Target, an HMA domain-containing protein from the Telluria group: MQTTVLNIVGMSDAEKAQAVAATLQAMAGVSAINITTTRGQAEIKYDGAVVSPQILADQLSRAGYPAQPEGASSGSCCGGCCGG

Starting nanobody, numbered sequentially along the chain: QVQLVESGGGSAQPGGSLRLSCAVSGSFFGNSIRGWFRQAPGKQRELVARIYSTGGRTNYADSVKGRFTISRDNGWNTVYLQSNSLKPEDSAVYYCNVQYYDEETQQLQTYWGQGTQVTVSS

The predicted pose of the binder on its target:
Amino acid sequence: MQTTVLNIVGMSDAEKAQAVAATLQAMAGVSAINITTTRGQAEIKYDGAVVSPQILADQLSRAGYPAQPEGASSGSCCGGCCGG
Amino acid sequence: QVQLVESGGGSAQPGGSLRLSCAVSGSFFGNSIRGWFRQAPGKQRELVARIYSTGGRTNYADSVKGRFTISRDNGWNTVYLQSNSLKPEDSAVYYCNVQYYDEETQQLQTYWGQGTQVTVSS
Repeated sequence: MQTTVLNIVGMSDAEKAQAVAATLQAMAGVSAINITTTRGQAEIKYDGAVVSPQILADQLSRAGYPAQPEGASSGSCCGGCCGG
Repeated sequence: QVQLVESGGGSAQPGGSLRLSCAVSGSFFGNSIRGWFRQAPGKQRELVARIYSTGGRTNYADSVKGRFTISRDNGWNTVYLQSNSLKPEDSAVYYCNVQYYDEETQQLQTYWGQGTQVTVSS
């Protein structure tokens, strides 16, 4: 059993969070979902033999919620938001 | 704590009907999605029906479309699954599910019932 965090673009309200969770819950291999809309993140526990973070992100993107695993966005804050 | 209690399961004849109920204890504010899932022995749990608190939109699995109807009471304390034209392949443990968005924590929470057995004899 493995855990991944997806960053999901535009997931800032309850309706979008519920749609994202519903999409993920219908997928085989997903055990648990925790969504935090203030960070635009979904923490997903899954069976790595059945599904992968890329498959999860692809399915969400196809549903209209562009998503990427957290590791794919490394370095973005340090380059732009610190000002110095 | 939120508790989900399923009832209405049991045995039915093919072509018969059962109405499953899911009583939800606790208060839900704002948007929730209520649903029924089922799991037959040796199979993965699958979605049967889902109803959204906003707008009353419903979603059904293809295997039950036209036979099953999900509904709720006015207070959203109980969610029903009217199961008509039952087939032996509908035999499974049926689970109630609630997805609730908690505005205070800004987190989505998911709750499951303990399940109720439905058996359709051939």

The site spans the target's helix from Ala14 to Gln25, its strand from Ser31 to Thr36, and the loop residues Thr37 and Thr38. The binder's CDR3 pairs backbone to backbone with this strand and loop, while CDR1 and CDR2 meet the helix.

Every structure and shift in binding here comes from computation, with nothing measured. Each candidate changes binder residues in the baseline, the best design so far, and is compared with it.

## Candidate 1

Serine 32 in CDR1 grazes target Gln18, and tyrosine 100 in CDR3 has no steady contact. Is there any benefit from changing both to phenylalanine?

None: the pair is a predicted liability. No reliable pose emerges to explain why.

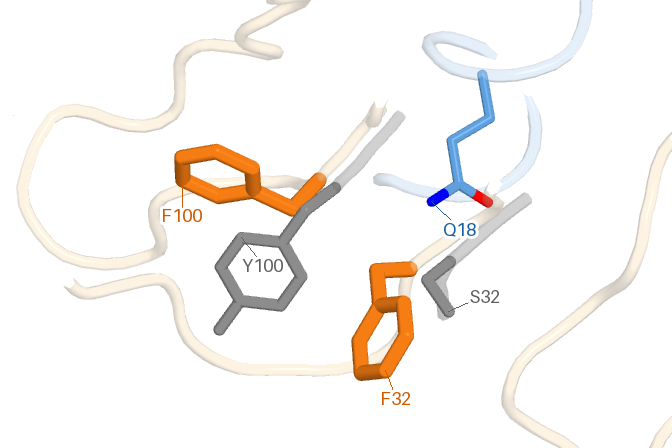
Serine 32 and tyrosine 100 to phenylalanine, with target Gln18; old side chains are gray, new ones orange and target residues blue. Only one of the repeated predictions is pictured each time, with dashes for its possible hydrogen bonds; the text follows the consensus of the predictions, so the two can differ.

## Candidate 2

Asparagine 31 in CDR1 hydrogen-bonds through its backbone to target Gln18, and arginine 50 in CDR2 rests on target Ala22. Would dropping asparagine 31 to arginine with arginine 50 to tyrosine mean missing a better binder?

Yes, it is predicted to bind better and becomes the baseline. Arg31 reaches target Ala14, while Tyr50 has no steady contact in this model. Arginine's longer reach may be what helps.

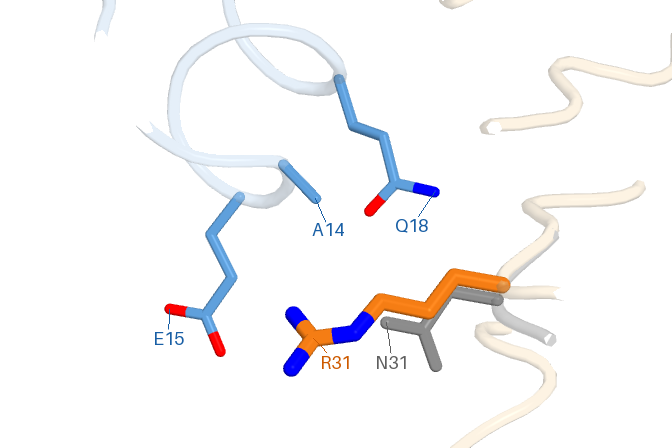
Asparagine 31 to arginine, the old binder overlaid on the new pose, with target Ala14, Glu15 and Gln18.

## Candidate 3

In CDR3, glutamine 99 touches target Ala21 and hydrogen-bonds to Gln25, glutamine 107 touches target Thr36, and threonine 110 meets target Gln25 and Ile33. Do glutamine 99 to leucine, glutamine 107 to threonine and threonine 110 to methionine improve or spoil binding?

They improve predicted binding, and all carry forward. Leu99 packs against target Ala21 and Gln25, Thr107 keeps Thr36, and Met110 lies against Gln25 and Ile33. Nonpolar side chains plausibly suit the surface between helix and strand.

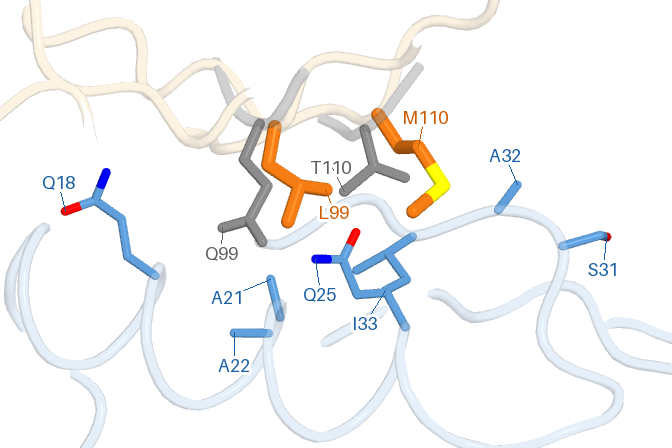
Threonine 110 to methionine and glutamine 99 to leucine, with target Ala21, Gln25 and Ile33.

## Candidate 4

Arginine 31 touches target Ala14, serine 32 grazes Gln18, and methionine 110 pairs with Ile33. Is anything gained from arginine 31 to asparagine, serine 32 to phenylalanine and methionine 110 to isoleucine?

No, predicted binding weakens. Ile110 only brushes target Gln25, and backbone pairing with target Ile33 and Thr37 disappears. The branched side chain may fit the strand poorly.

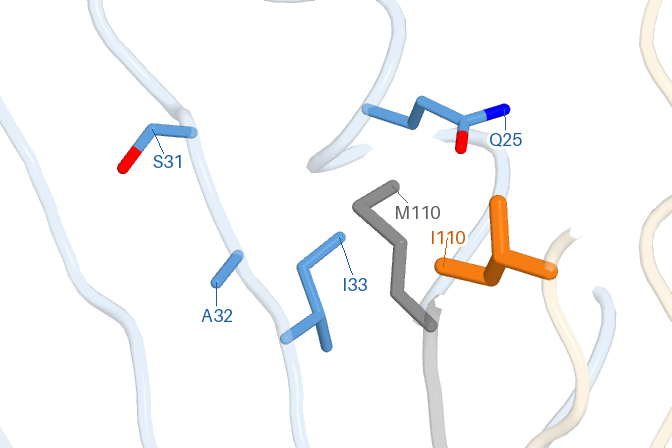
Methionine 110 to isoleucine, with target Gln25, Ala32 and Ile33.

## Candidate 5

Tyrosine 101 in CDR3 covers target Ala14, Ala17 and Thr37, hydrogen-bonding to the last. Would skipping tyrosine 101 to aspartate, with the peripheral serine 32 to arginine, cost us a better binder?

No, predicted binding falls sharply. Without a dependable pose, we can only suspect that a small charged group cannot replace a ring against alanines.

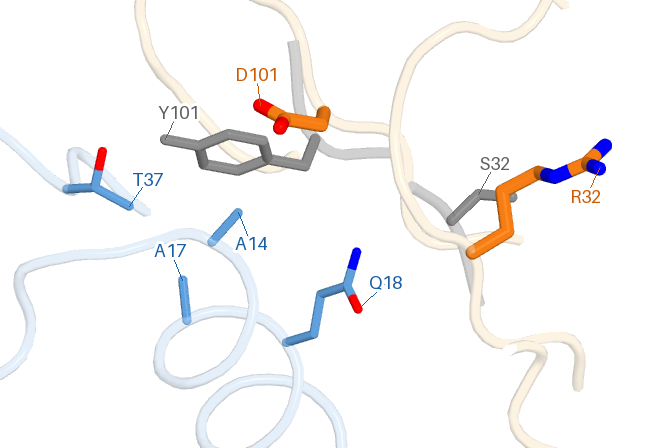
Tyrosine 101 to aspartate and serine 32 to arginine, with target Ala14, Ala17, Gln18 and Thr37.

## Candidate 6

In the baseline's current model, tyrosine 50 rests on target Ala22, and serine 32 skims Gln18. Do tyrosine 50 to aspartate and serine 32 to glycine help or hurt?

They hurt predicted binding. Gly32 stays marginal, and Asp50, probably too short to reach the helix, has no steady partner.

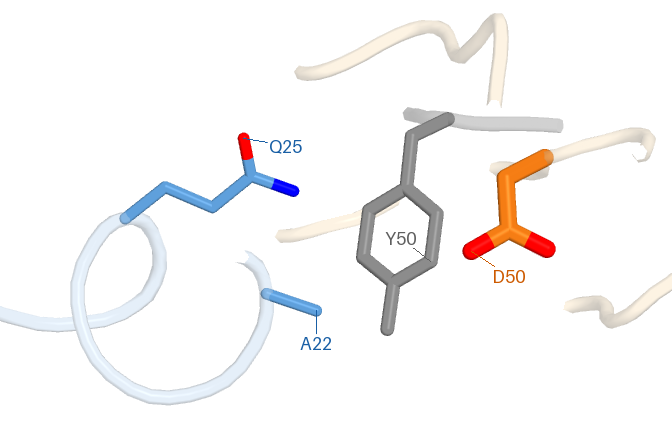
Tyrosine 50 to aspartate, with target Ala22 and Gln25.

## Candidate 7

Consider the binder positions facing target Gln18, Ala22 and Ile33. Is there any benefit from serine 32 to glutamate, tyrosine 50 to lysine and methionine 110 to phenylalanine?

None: they are a large predicted liability. The pose is too uncertain to assign blame.

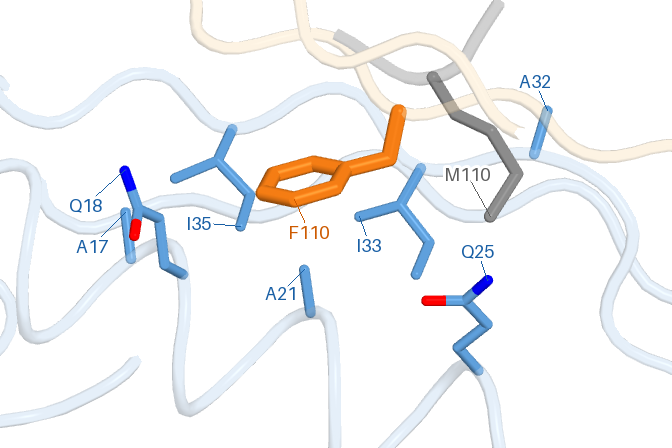
Methionine 110 to phenylalanine, with target Ala21, Gln25 and Ile33.

## Candidate 8

Arginine 31 and tyrosine 101 both touch target Ala14. Would we miss a better binder by dropping arginine 31 to isoleucine with tyrosine 101 to leucine?

No, modelled binding declines steeply, with no trustworthy pose. Nonpolar character alone seems insufficient for this pair of positions.

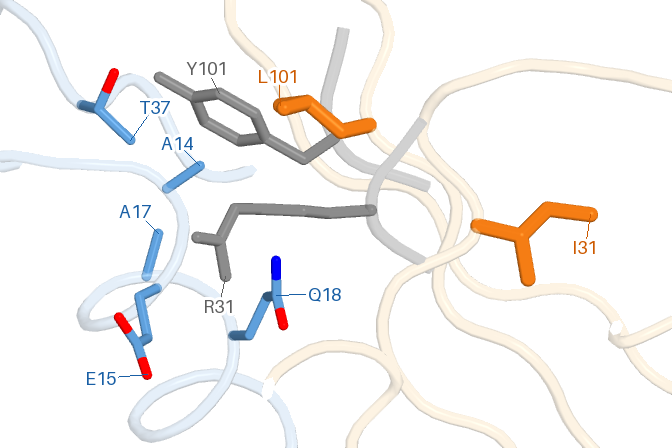
Tyrosine 101 to leucine and arginine 31 to isoleucine, with target Ala14, Glu15, Ala17 and Thr37.

## Candidate 9

Tyrosine 50 leans on target Ala22, while glycine 55, also in CDR2, has no steady contact. Do tyrosine 50 to arginine and glycine 55 to aspartate improve or spoil binding?

They improve it in the prediction, giving a new baseline. The restored Arg50 hydrogen-bonds to target Gln25 and the Ala22 backbone, and binder Arg31 gains target Glu15. Asp55 finds no partner, so the long hydrogen-bond donor is the likelier contributor.

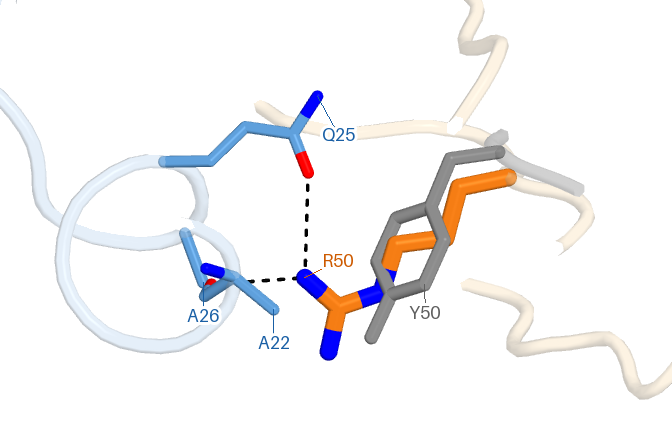
Tyrosine 50 to arginine, with target Ala22, Gln25 and Ala26.

## Candidate 10

Tyrosine 52 in CDR2 touches target Gln18, and leucine 108 in CDR3 nestles among target Ala17, Gln18, Ala21 and Ile35. Any benefit from tyrosine 52 to phenylalanine with leucine 108 to serine?

No, binding is expected to weaken. Phe52 moves to target Ala22. Ser108 keeps the backbone pairing with Ile35 and hydrogen-bonds to Gln18, but loses both alanines, probably leaving this patch underfilled.

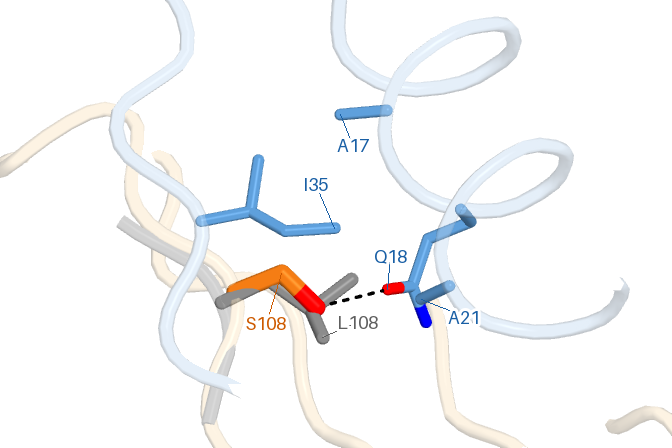
Leucine 108 to serine, with target Ala17, Gln18, Ala21 and Ile35.

## Candidate 11

Arginine 31 spans target Ala14, Glu15 and Gln18, the binder's isoleucine 33 touches Gln18 and Ala22, and tyrosine 101 hydrogen-bonds to target Thr37. Would discarding arginine 31 to glutamine, isoleucine 33 to glutamine and tyrosine 101 to phenylalanine forfeit a better binder?

No, predicted binding is far worse. Both glutamines hydrogen-bond to target Gln18 but give up their predecessors' packing, and Phe101 loses Ala17 and the Thr37 bond. Polar contacts apparently cannot make up for reduced coverage of the helix.

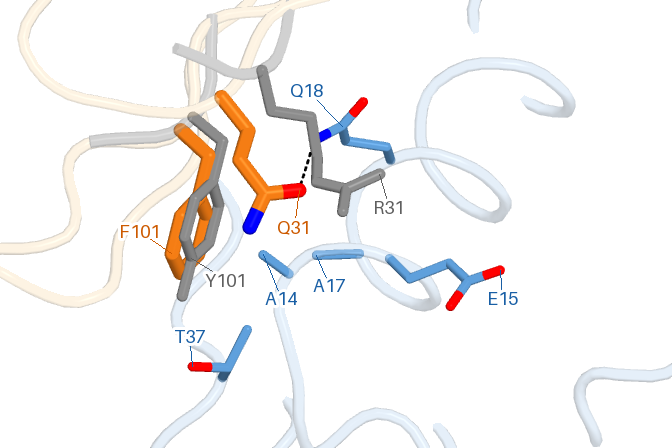
Tyrosine 101 to phenylalanine and arginine 31 to glutamine, with target Ala14, Glu15, Ala17, Gln18 and Thr37.

## Candidate 12

Leucine 99 covers target Ala21 and Gln25, and leucine 108 lies between the target's helix and Ile35. Do leucine 99 to aspartate and leucine 108 to phenylalanine help or harm?

They greatly harm predicted binding. Phe108 keeps leucine's partners, but Asp99 has none, the pose shifts, and binder Arg31 loses its packing on the helix. Charge beside target Ala21 is a likely cause, though the bulkier ring could contribute.

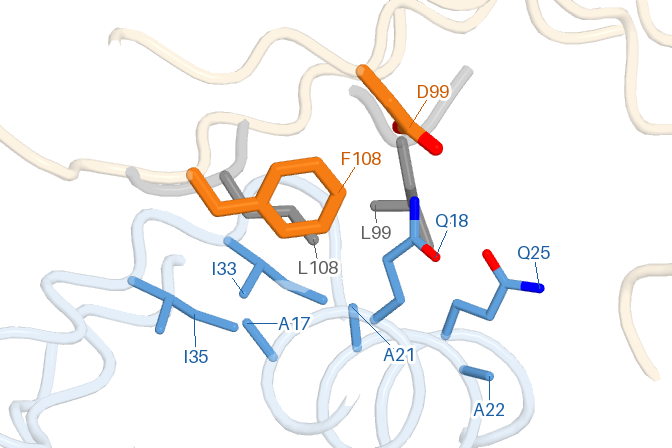
Leucine 108 to phenylalanine and leucine 99 to aspartate, with target Ala17, Ala21, Gln25 and Ile35.

## Candidate 13

Arginine 50 hydrogen-bonds to target Ala22 and Gln25, and leucine 108 bridges helix and strand. Is there any gain from changing both to threonine?

None: the pair is a computed liability. Thr50 hardly reaches target Gln25, and Thr108 holds only Ile35. Both look too short.

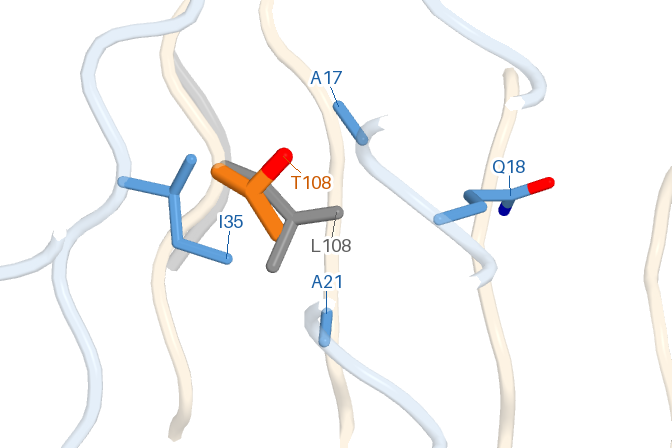
Leucine 108 to threonine, with target Ala17, Gln18, Ala21 and Ile35.

## Candidate 14

Tyrosine 52 touches target Gln18, and leucine 99 touches Ala21 and Gln25. Would passing over tyrosine 52 to glutamate with leucine 99 to arginine mean missing a better binder?

No, predicted binding declines. Glu52 has no steady contact, Arg99 turns to target Gln18, and the pose shifts. Position 99 may dislike either charge.

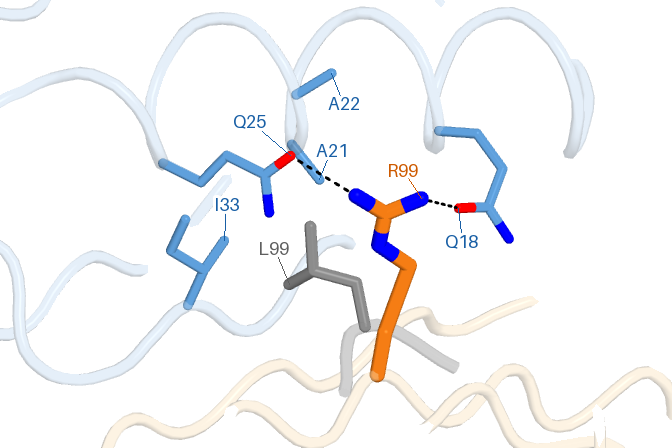
Leucine 99 to arginine, with target Gln18, Ala21 and Gln25.

## Candidate 15

Serine 32 skims target Gln18, glutamine 106 in CDR3 meets Thr37 and Thr38, and methionine 110 covers Gln25, Ala32 and Ile33. Do serine 32 to phenylalanine, glutamine 106 to glutamate and methionine 110 to serine improve or spoil binding?

They spoil it in the model. Phe32 and Glu106 keep the old contacts. Ser110 still hydrogen-bonds to target Ile33 but sheds methionine's packing, which may explain the decline.

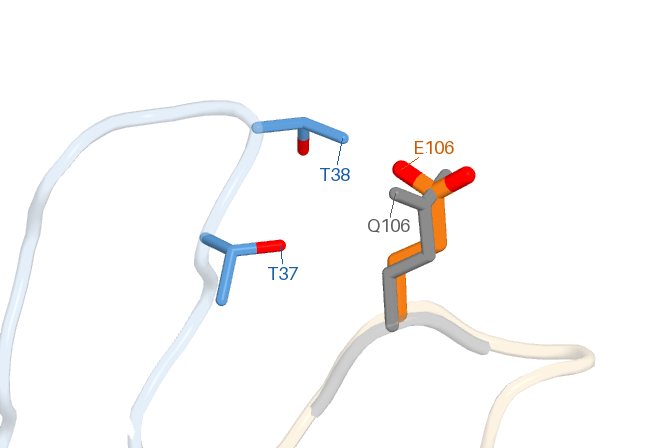
Glutamine 106 to glutamate, with target Thr37 and Thr38.

## Candidate 16

Serine 32 grazes target Gln18, glycine 56 in CDR2 has no steady contact, and tyrosine 101 covers target Ala14, Ala17 and Thr37. Any benefit from serine 32 to phenylalanine, glycine 56 to aspartate and tyrosine 101 to tryptophan?

Yes, a predicted benefit, and all three join the baseline. Trp101 covers the same residues without the Thr37 hydrogen bond, while Phe32 and Asp56 add no steady contact. A broad ring may matter more than that bond, though no change is tested alone.

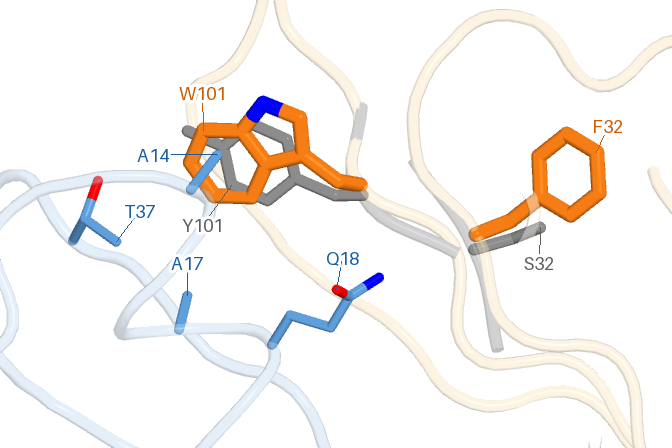
Tyrosine 101 to tryptophan and serine 32 to phenylalanine, with target Ala14, Ala17, Gln18 and Thr37.

## Candidate 17

Tyrosine 52 touches target Gln18, tryptophan 101 covers Ala14, Ala17 and Thr37, and threonine 107 touches Thr36. Would dropping tyrosine 52 to phenylalanine, tryptophan 101 to lysine and threonine 107 to glutamine lose us a better binder?

No, expected binding is much poorer. Gln107 hydrogen-bonds to target Asn34 and Thr36, but Phe52 only brushes Ala22 and Lys101 has no steady partner. Losing the large ring is the likeliest reason.

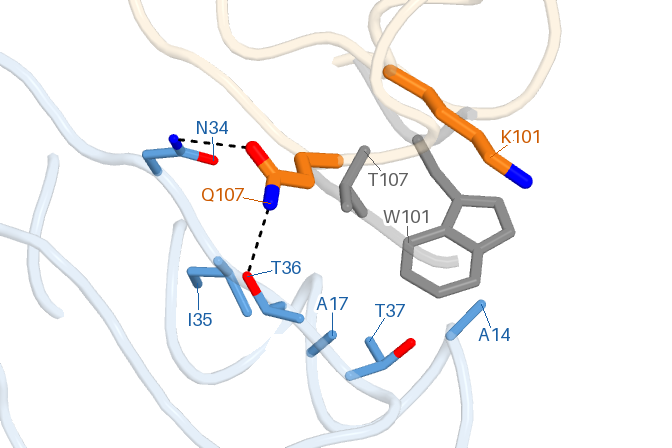
Threonine 107 to glutamine and tryptophan 101 to lysine, with target Ala14, Ala17, Asn34, Thr36 and Thr37.

## Candidate 18

Tyrosine 52 rests on target Gln18, and threonine 107 on Thr36. Do tyrosine 52 to proline and threonine 107 to aspartate help or hurt?

They hurt predicted binding badly. Asp107 hydrogen-bonds to target Thr36, but Pro52 loses contact, and binder Arg31 loses target Ala14, Glu15 and its Gln18 bond. Proline may distort CDR2 and unsettle neighbouring CDR1.

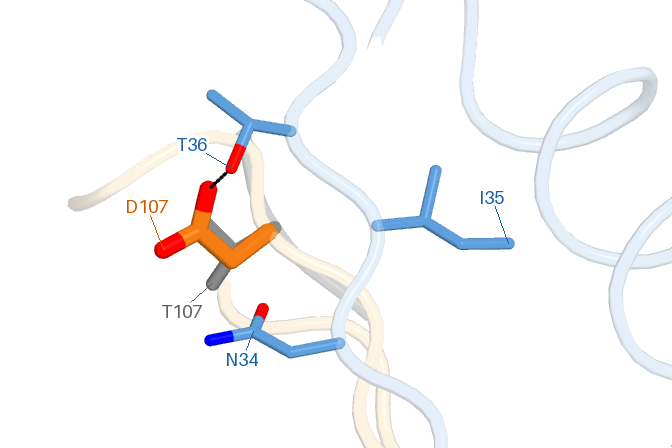
Threonine 107 to aspartate, with target Asn34, Ile35 and Thr36.

## What the target favors

Candidate 16 is the best overall, predicted to bind far better than the start, with a confidently modelled interface: QVQLVESGGGSAQPGGSLRLSCAVSGSFFGRFIRGWFRQAPGKQRELVARIYSTDDRTNYADSVKGRFTISRDNGWNTVYLQSNSLKPEDSAVYYCNVLYWDEETQTLQMYWGQGTQVTVSS

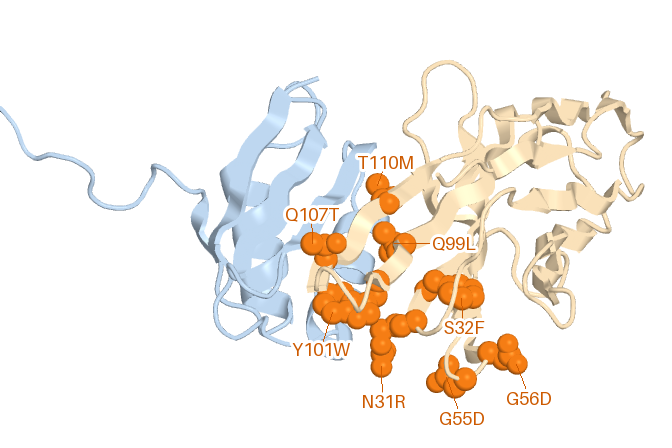
The final complex, target pale blue and binder pale orange, with side chains that differ from the start as orange spheres.

The predictions favor a CDR3 whose backbone at positions 106, 108 and 110 pairs with target Thr37, Ile35 and Ile33. Its side chains should cover the alanine-rich helix and adjoining strand: leucine at 99 and 108, tryptophan or tyrosine at 101, and methionine at 110.

The helix's polar groups appear to suit long hydrogen-bond donors, with binder Arg31 at target Glu15 and Gln18, and binder Arg50 at Gln25 and the Ala22 backbone. Binder Ile33 and Tyr52 add packing on target Gln18.

The models argue against charge at binder positions 99 and 101, short side chains at 50, 108 and 110, and replacing Tyr52. Because changes always come in groups, these preferences for single positions remain inferences.